# Minibinder variants against a GntR family transcriptional regulator

The target is a GntR family transcriptional regulator from Actinomycetes.

Target sequence: MSFLEDGGPIFAQIADELANQIADGTVGEGERVASSNELASFYRVNPATAARSLTVLADEGLVEKRRGVGMFVAQGARERLVLARRRRFAERYVRPLTVEAARLGIGRDELLDLVREELDSAEVTAGPAGGAA

Starting binder sequence: MSFLDKEKLELVIELFLGGVPGTFEEKKEQFLKEVEYVKDQSKPERRIFLFTVLRLVKKKGITKEQEKSIKEFLEAIKKYFEEEDKKKQ

Here is the predicted structure of the unmutated complex.
Amino acid sequence: MSFLEDGGPIFAQIADELANQIADGTVGEGERVASSNELASFYRVNPATAARSLTVLADEGLVEKRRGVGMFVAQGARERLVLARRRRFAERYVRPLTVEAARLGIGRDELLDLVREELDSAEVTAGPAGGAA
Amino acid sequence: MSFLDKEKLELVIELFLGGVPGTFEEKKEQFLKEVEYVKDQSKPERRIFLFTVLRLVKKKGITKEQEKSIKEFLEAIKKYFEEEDKKKQ
Repeated sequence: MSFLEDGGPIFAQIADELANQIADGTVGEGERVASSNELASFYRVNPATAARSLTVLADEGLVEKRRGVGMFVAQGARERLVLARRRRFAERYVRPLTVEAARLGIGRDELLDLVREELDSAEVTAGPAGGAA
Repeated sequence: MSFLDKEKLELVIELFLGGVPGTFEEKKEQFLKEVEYVKDQSKPERRIFLFTVLRLVKKKGITKEQEKSIKEFLEAIKKYFEEEDKKKQ
């Protein structure tokens, strides 16, 4: 039984969970991240799979090993991650949106109305803090 | 042996989305009873636990008011874990 979403390799899903915690500030710069054994215990995966997830984060410069102490969120990691995700936002989410809209015959005005409606709904659920960035 | 299983998730959902009667403290105490063992996990493990609970609950489609209530609940749980750390010194 898994608390992870169905989709993609398990180690990548674990890495995404940890990256999301860094991106939203849940785990801060200089804080210790879960070890491969702790991740393996929580997600019920073998330690090699958990270790692979940490390697993904380390390769991206988000965590770093401190000899004899463990793995820690790298200095500046949150800012770099958020900035990188913002730069890729159009490519990852907007371009596929417009491609699919074109396939379905959804025109510009209709698409903009759909997006506006979703933003109005999210603003109600998210509140003032959700838009402050 | 998972820190969080479907039964514990369903409890949180029922406490905040199903309209279960009770004060905030009564609901917190009921949940803590079911997941007391989590307090003995490492700080990173407890962090993953709370983050996962919030993510799974939000996946159910919640209102702004429900999200605020759940976040306050989870923050109270986090503080409980931190107080338990002080007792372990």

All structures here are computed, and every effect on binding is a prediction, not a measurement.

## Helix 3 and the flanking contacts

With K6→I/P44→D/F51→G, the modelled complex seems far more loosely bound than with the starting binder, which remains the current lead. In the lead, binder K6 rests against target M1, while on helix 3 binder P44 fits against target R32, V33 and A34, and binder F51 covers target N20, Q21 and T26. The variant cannot be placed reliably. Losing the aromatic ring or adding an acid near target E38 could each be costly, but this design does not separate the mutations.

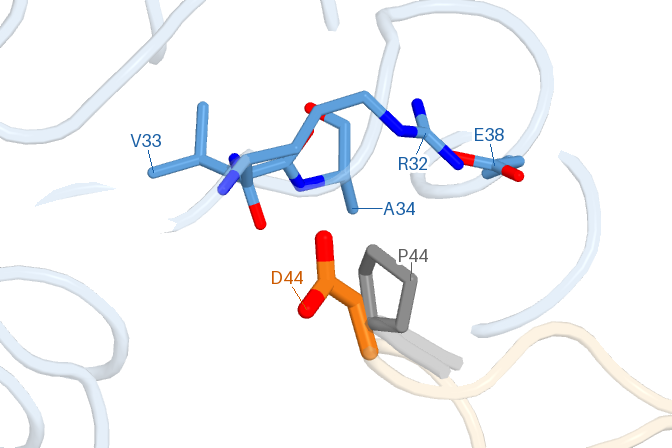
Binder P44→D overlaid on the lead's pose near target R32, V33, A34 and E38, with the old side chain gray, the new one orange and target residues blue. In every panel, a dashed line is a polar contact in that particular model; some don't hold up in repeat predictions, and the text doesn't count them.

For R55→V, the predicted outcome is a large loss of affinity. Binder R55, on helix 3, lies against target E17, forms a salt bridge with it and hydrogen-bonds to the backbone of target F3. Valine can supply neither polar interaction, which may be why no dependable pose emerges.

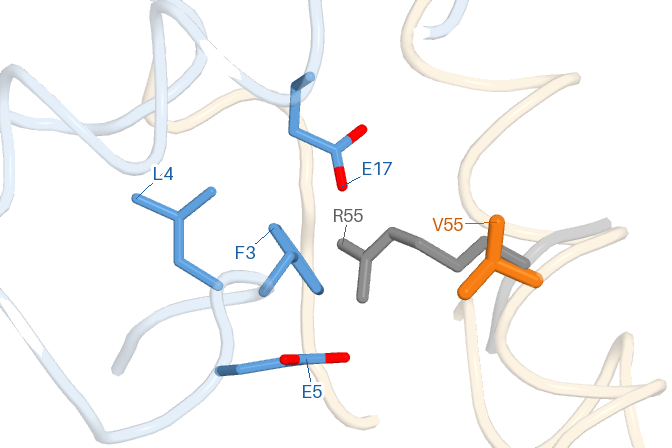
Binder R55→V overlaid on the lead's pose, beside target F3, E5 and E17.

Binding after P44→L is predicted to be much weaker, and the binder's placement becomes uncertain. Proline is compact and suits the start of a helix. Leucine keeps the position nonpolar but is probably too bulky to sit as closely against the target's R32–A34 loop.

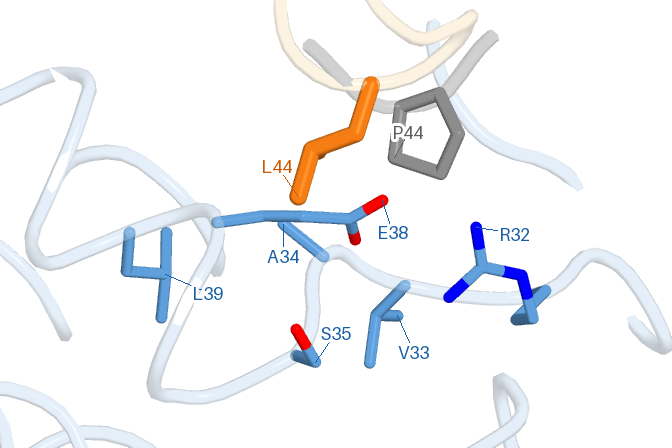
Binder P44→L overlaid on the lead's pose, with target R32 to S35, E38 and L39.

Between the current lead and the R47→K design, neither is clearly the better predicted binder. Binder R47 leans on target T26 and V27 and hydrogen-bonds to the backbone of target R32. Lysine instead bonds to the backbone of target T26 and pairs with target E31. One set of contacts apparently compensates for the other, and the lead keeps arginine.

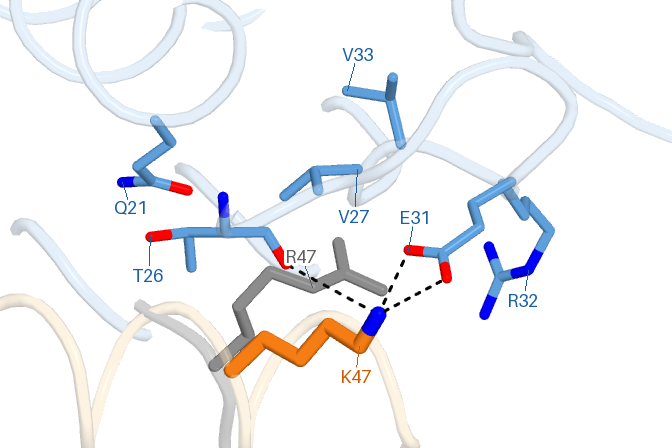
Binder R47→K among target T26, V27, E31 and R32.

On introducing K64→N, computed binding stays put. Both side chains touch target T125 from binder helix 4, suggesting that this contact needs neither lysine's length nor its charge. The mutation is not kept.

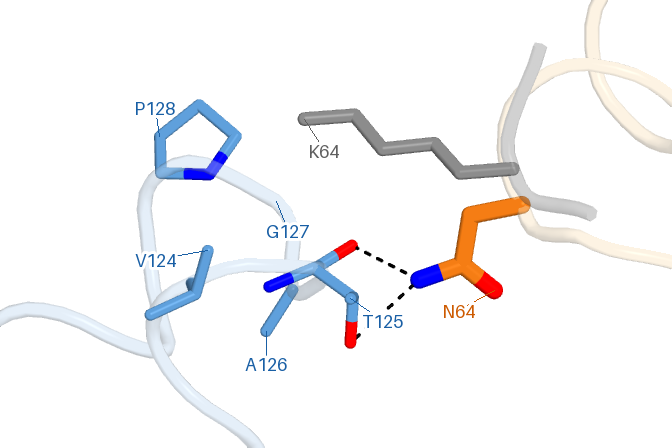
Binder K64→N beside target V124 to P128.

P44→Q is a predicted loss for binding. The proline's fit against target R32, V33 and A34 gives way to an unresolved pose. The penalty is smaller than with leucine, but a polar and a nonpolar replacement both fall short, which points to proline's shape or rigidity as the useful property.

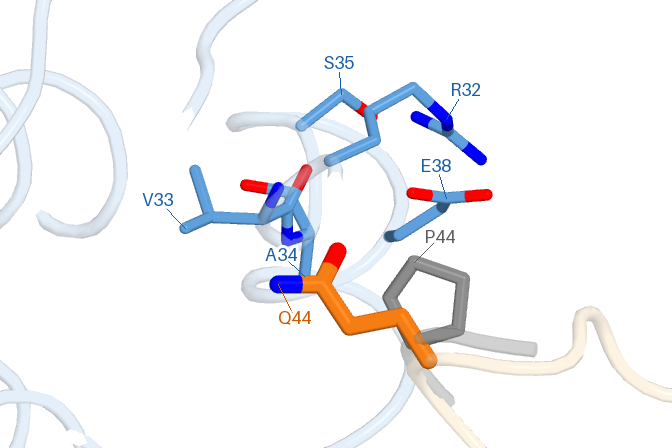
Binder P44→Q overlaid on the lead's pose, near target R32 to S35 and E38.

With E45→Q/F49→I/R55→S, the modelled complex appears much less tightly bound. In the lead, binder E45 sits against the like-charged target E38, binder F49 only grazes target F42, and binder R55 engages target F3 and E17. The variant has no trustworthy pose. Losing the arginine is a plausible cause given R55→V, although the other mutations may contribute.

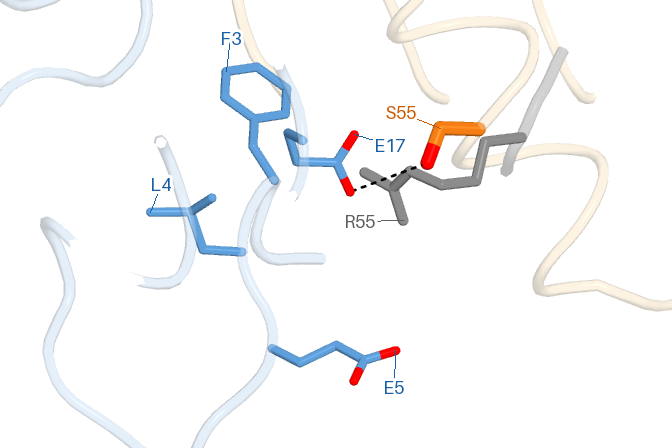
Binder R55→S with target F3, L4, E5 and E17.

## Around target E38, F42 and the N-terminus

For S42→N, the prediction is a steep drop in affinity. Binder S42, in the loop before helix 3, hydrogen-bonds to target E38. Asparagine can also donate hydrogen bonds, yet this design finds no settled position, so the site may depend on serine's small size and short reach.

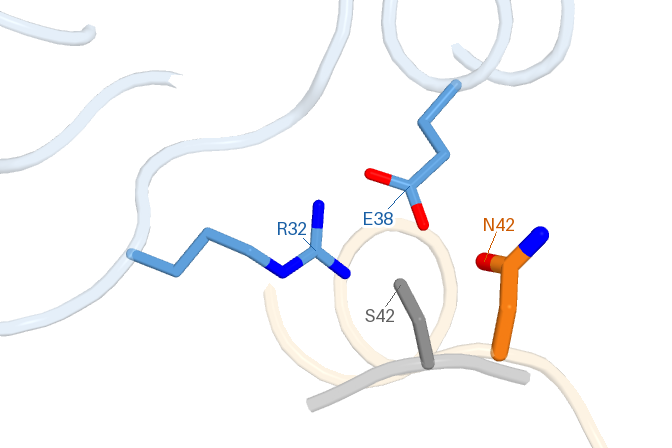
Binder S42→N overlaid on the lead's pose, beside target R32 and E38.

Binding after K6→M is expected to be about the same, and the lead is unchanged. Either side chain on binder helix 1 lies against target M1. Both are long and flexible, so the contact probably relies on the carbon chain more than on charge.

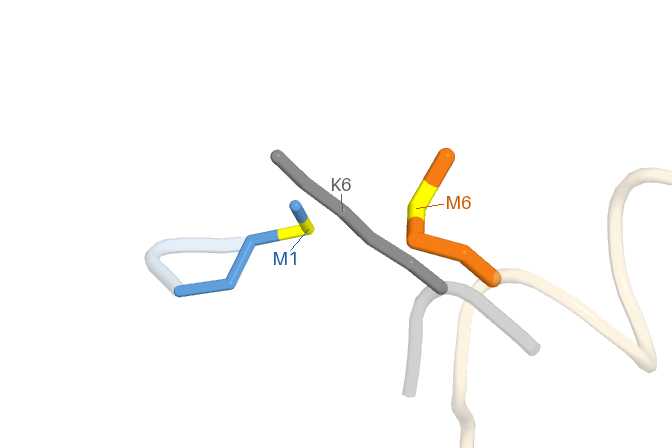
Binder K6→M next to target M1.

Of the current lead and the T52→E design, the better predicted binder is the lead. Binder T52, on helix 3, nestles against the rings of target F3 and F42, whereas the variant's contacts are uncertain. A longer, charged side chain likely suits this aromatic patch poorly, especially with the acidic target E17 nearby.

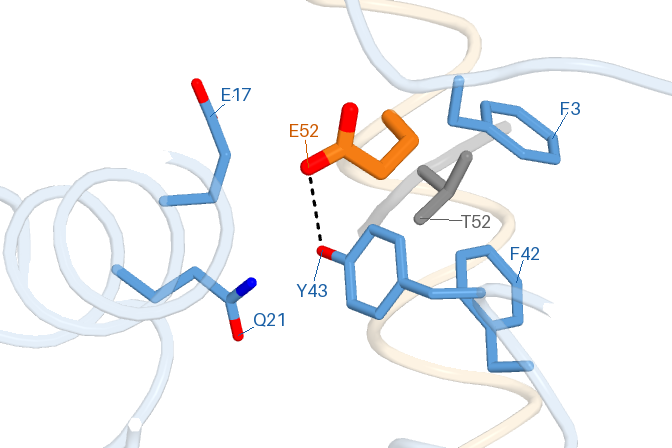
Binder T52→E among target F3, E17, Q21, F42 and Y43.

On making F3→V in the binder's N-terminal loop, predicted binding holds roughly steady. The phenylalanine touches target F42, while valine makes no lasting contact with the target. That interaction therefore seems dispensable, though the lead retains it.

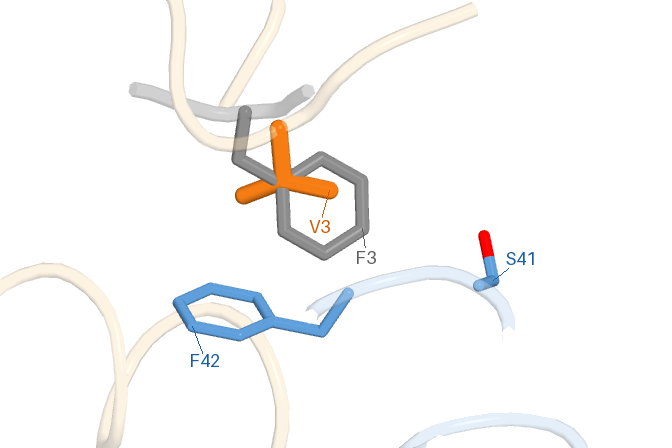
Binder F3→V near target S41 and F42.

L56→K is a predicted gain for binding, and this design becomes the current lead. Like leucine, the lysine on helix 3 lies against target F3, but the pose shifts. Binder F16 now meets target M1 and F3, and binder L17 reaches target M1. In exchange, binder F3, L4 and P44 lose their contacts with target F42, F3 and R32, respectively. Lysine's hydrocarbon stem can preserve packing while its charge may suit nearby target E5, although the rearrangement makes the cause hard to assign.

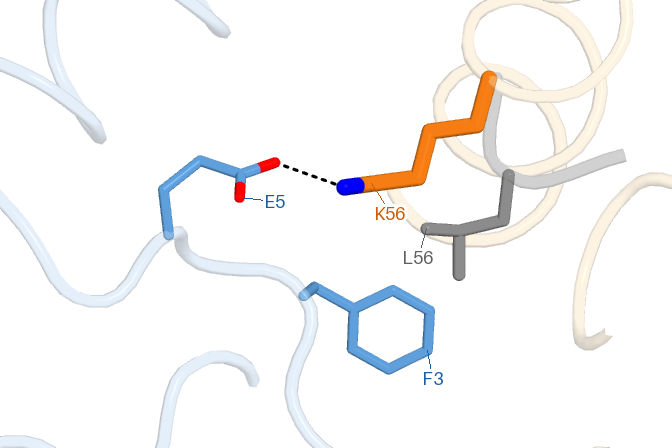
Binder L56→K beside target F3 and E5.

With E45→D, the computed complex seems far looser than the new lead's. Binder E45, despite its charge, rests on target E38 and F42 and hydrogen-bonds to target S41. Aspartate yields no reliable pose. It presumably retains the repulsion from target E38 while lacking the reach for the compensating contacts.

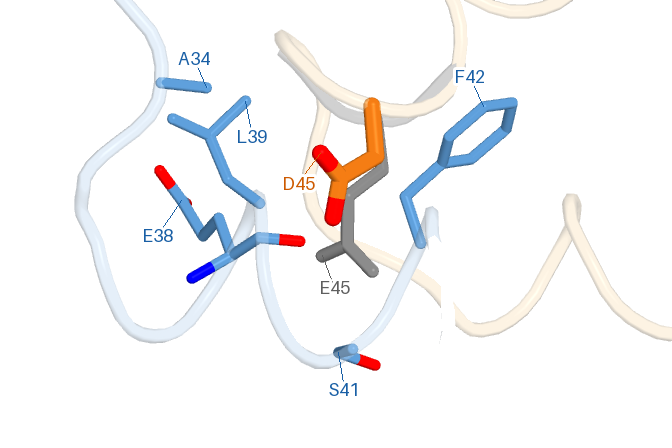
Binder E45→D overlaid on the lead's pose, near target E38, S41 and F42.

For E45→I, the predicted outcome is a large gain of affinity, and the mutation joins L56→K in the current lead. Isoleucine gives up the hydrogen bond to target S41, keeps contact with target E38 and F42, and adds target A34. Nearby, binder P44 gains packing against target R32 and V33, and binder I48 against target L18, while binder S42 loses its packing against target E38. Taken with the aspartate result, this suggests that the site prefers nonpolar bulk to a negative charge.

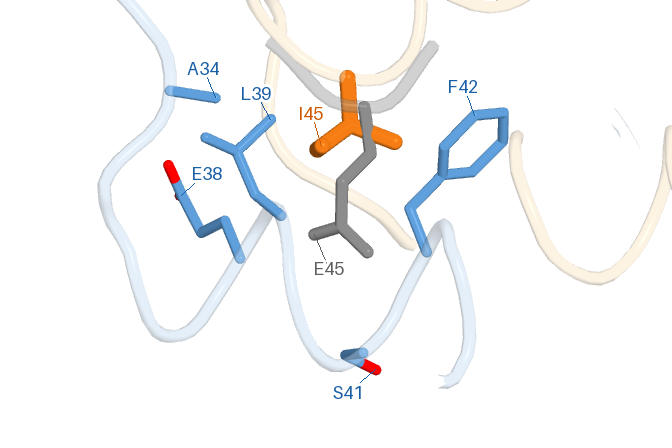
Binder E45→I among target A34, E38, L39, S41 and F42.

## The middle of helix 3 and the helix 2 edge

Binding after E34→D/I48→L/K64→E is predicted to be stronger, and all three mutations enter the current lead. On helix 2, binder D34 still touches target M1 but loses the glutamate's contact with target F3 and its salt bridge to target R44. On helix 3, binder L48 keeps target L18 and F42 and also reaches target Q21 and Y43. Binder K64 only brushes target E123 and V124, and its replacement has no persistent contact.

Elsewhere, binder R47 gains a salt bridge to target E31, and binder R55 meets target N20. Leucine's different branching may fit better against the target helices, but no design tests that mutation alone.

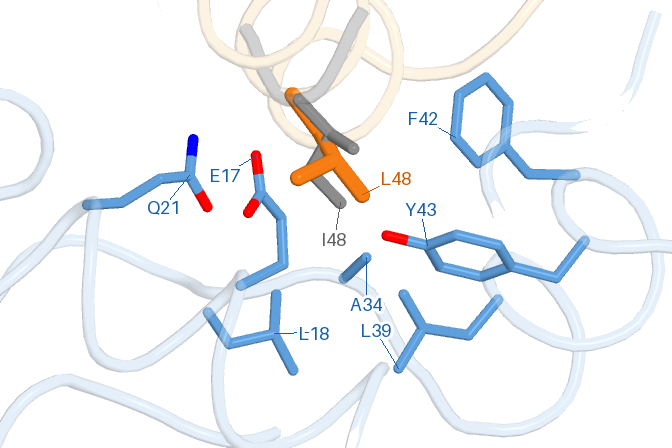
Binder I48→L among target L18, Q21, F42 and Y43.

Between the current lead and the Q30→R design, the prediction favors neither. Both side chains on binder helix 2 merely skim target M1, so the added charge apparently finds little to act on. The mutation is not carried forward.

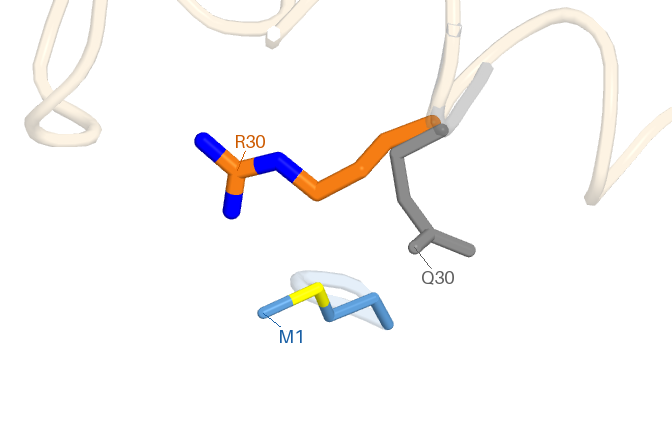
Binder Q30→R near target M1.

## The interface as a whole

The best design overall carries E34→D/E45→I/I48→L/L56→K/K64→E. It is predicted to bind far better than the starting binder, with a confidently modelled interface.

Final binder sequence: MSFLDKEKLELVIELFLGGVPGTFEEKKEQFLKDVEYVKDQSKPIRRLFLFTVLRKVKKKGITEEQEKSIKEFLEAIKKYFEEEDKKKQ

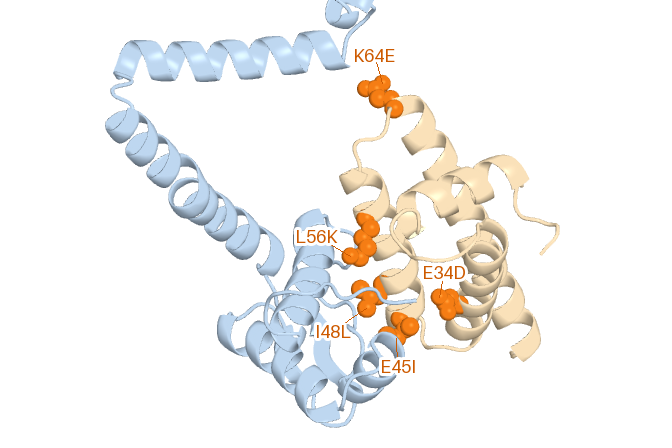
The whole final complex, with the target pale blue, the binder pale orange and side chains that differ from the start as orange spheres.

The predictions favor an interface carried by binder helix 3, with a largely nonpolar center. Binder I45, L48 and F49 gather around target F42, and binder T52 contacts target F3 and E17. Binder F51 spreads across target E17, N20, Q21, D24 and T26, although its contribution is not tested alone. At the start of the helix, the preferred residues are compact: binder S42 to hydrogen-bond with target E38, and binder P44 to fit the target's R32–A34 loop.

Around this center, the models favor long, positive side chains facing the target's acids. Binder R55 pairs with target E17, and either arginine or lysine at binder position 47 can pair with target E31. In the final model, binder K56 forms a salt bridge with target E5 and a hydrogen bond to the backbone of target F3. Binder positions 3, 6, 30 and 64 tolerate the substitutions tried. The predictions argue against acids at binder positions 45 and 52, larger side chains at 42 and 44, and a short replacement for the arginine at 55.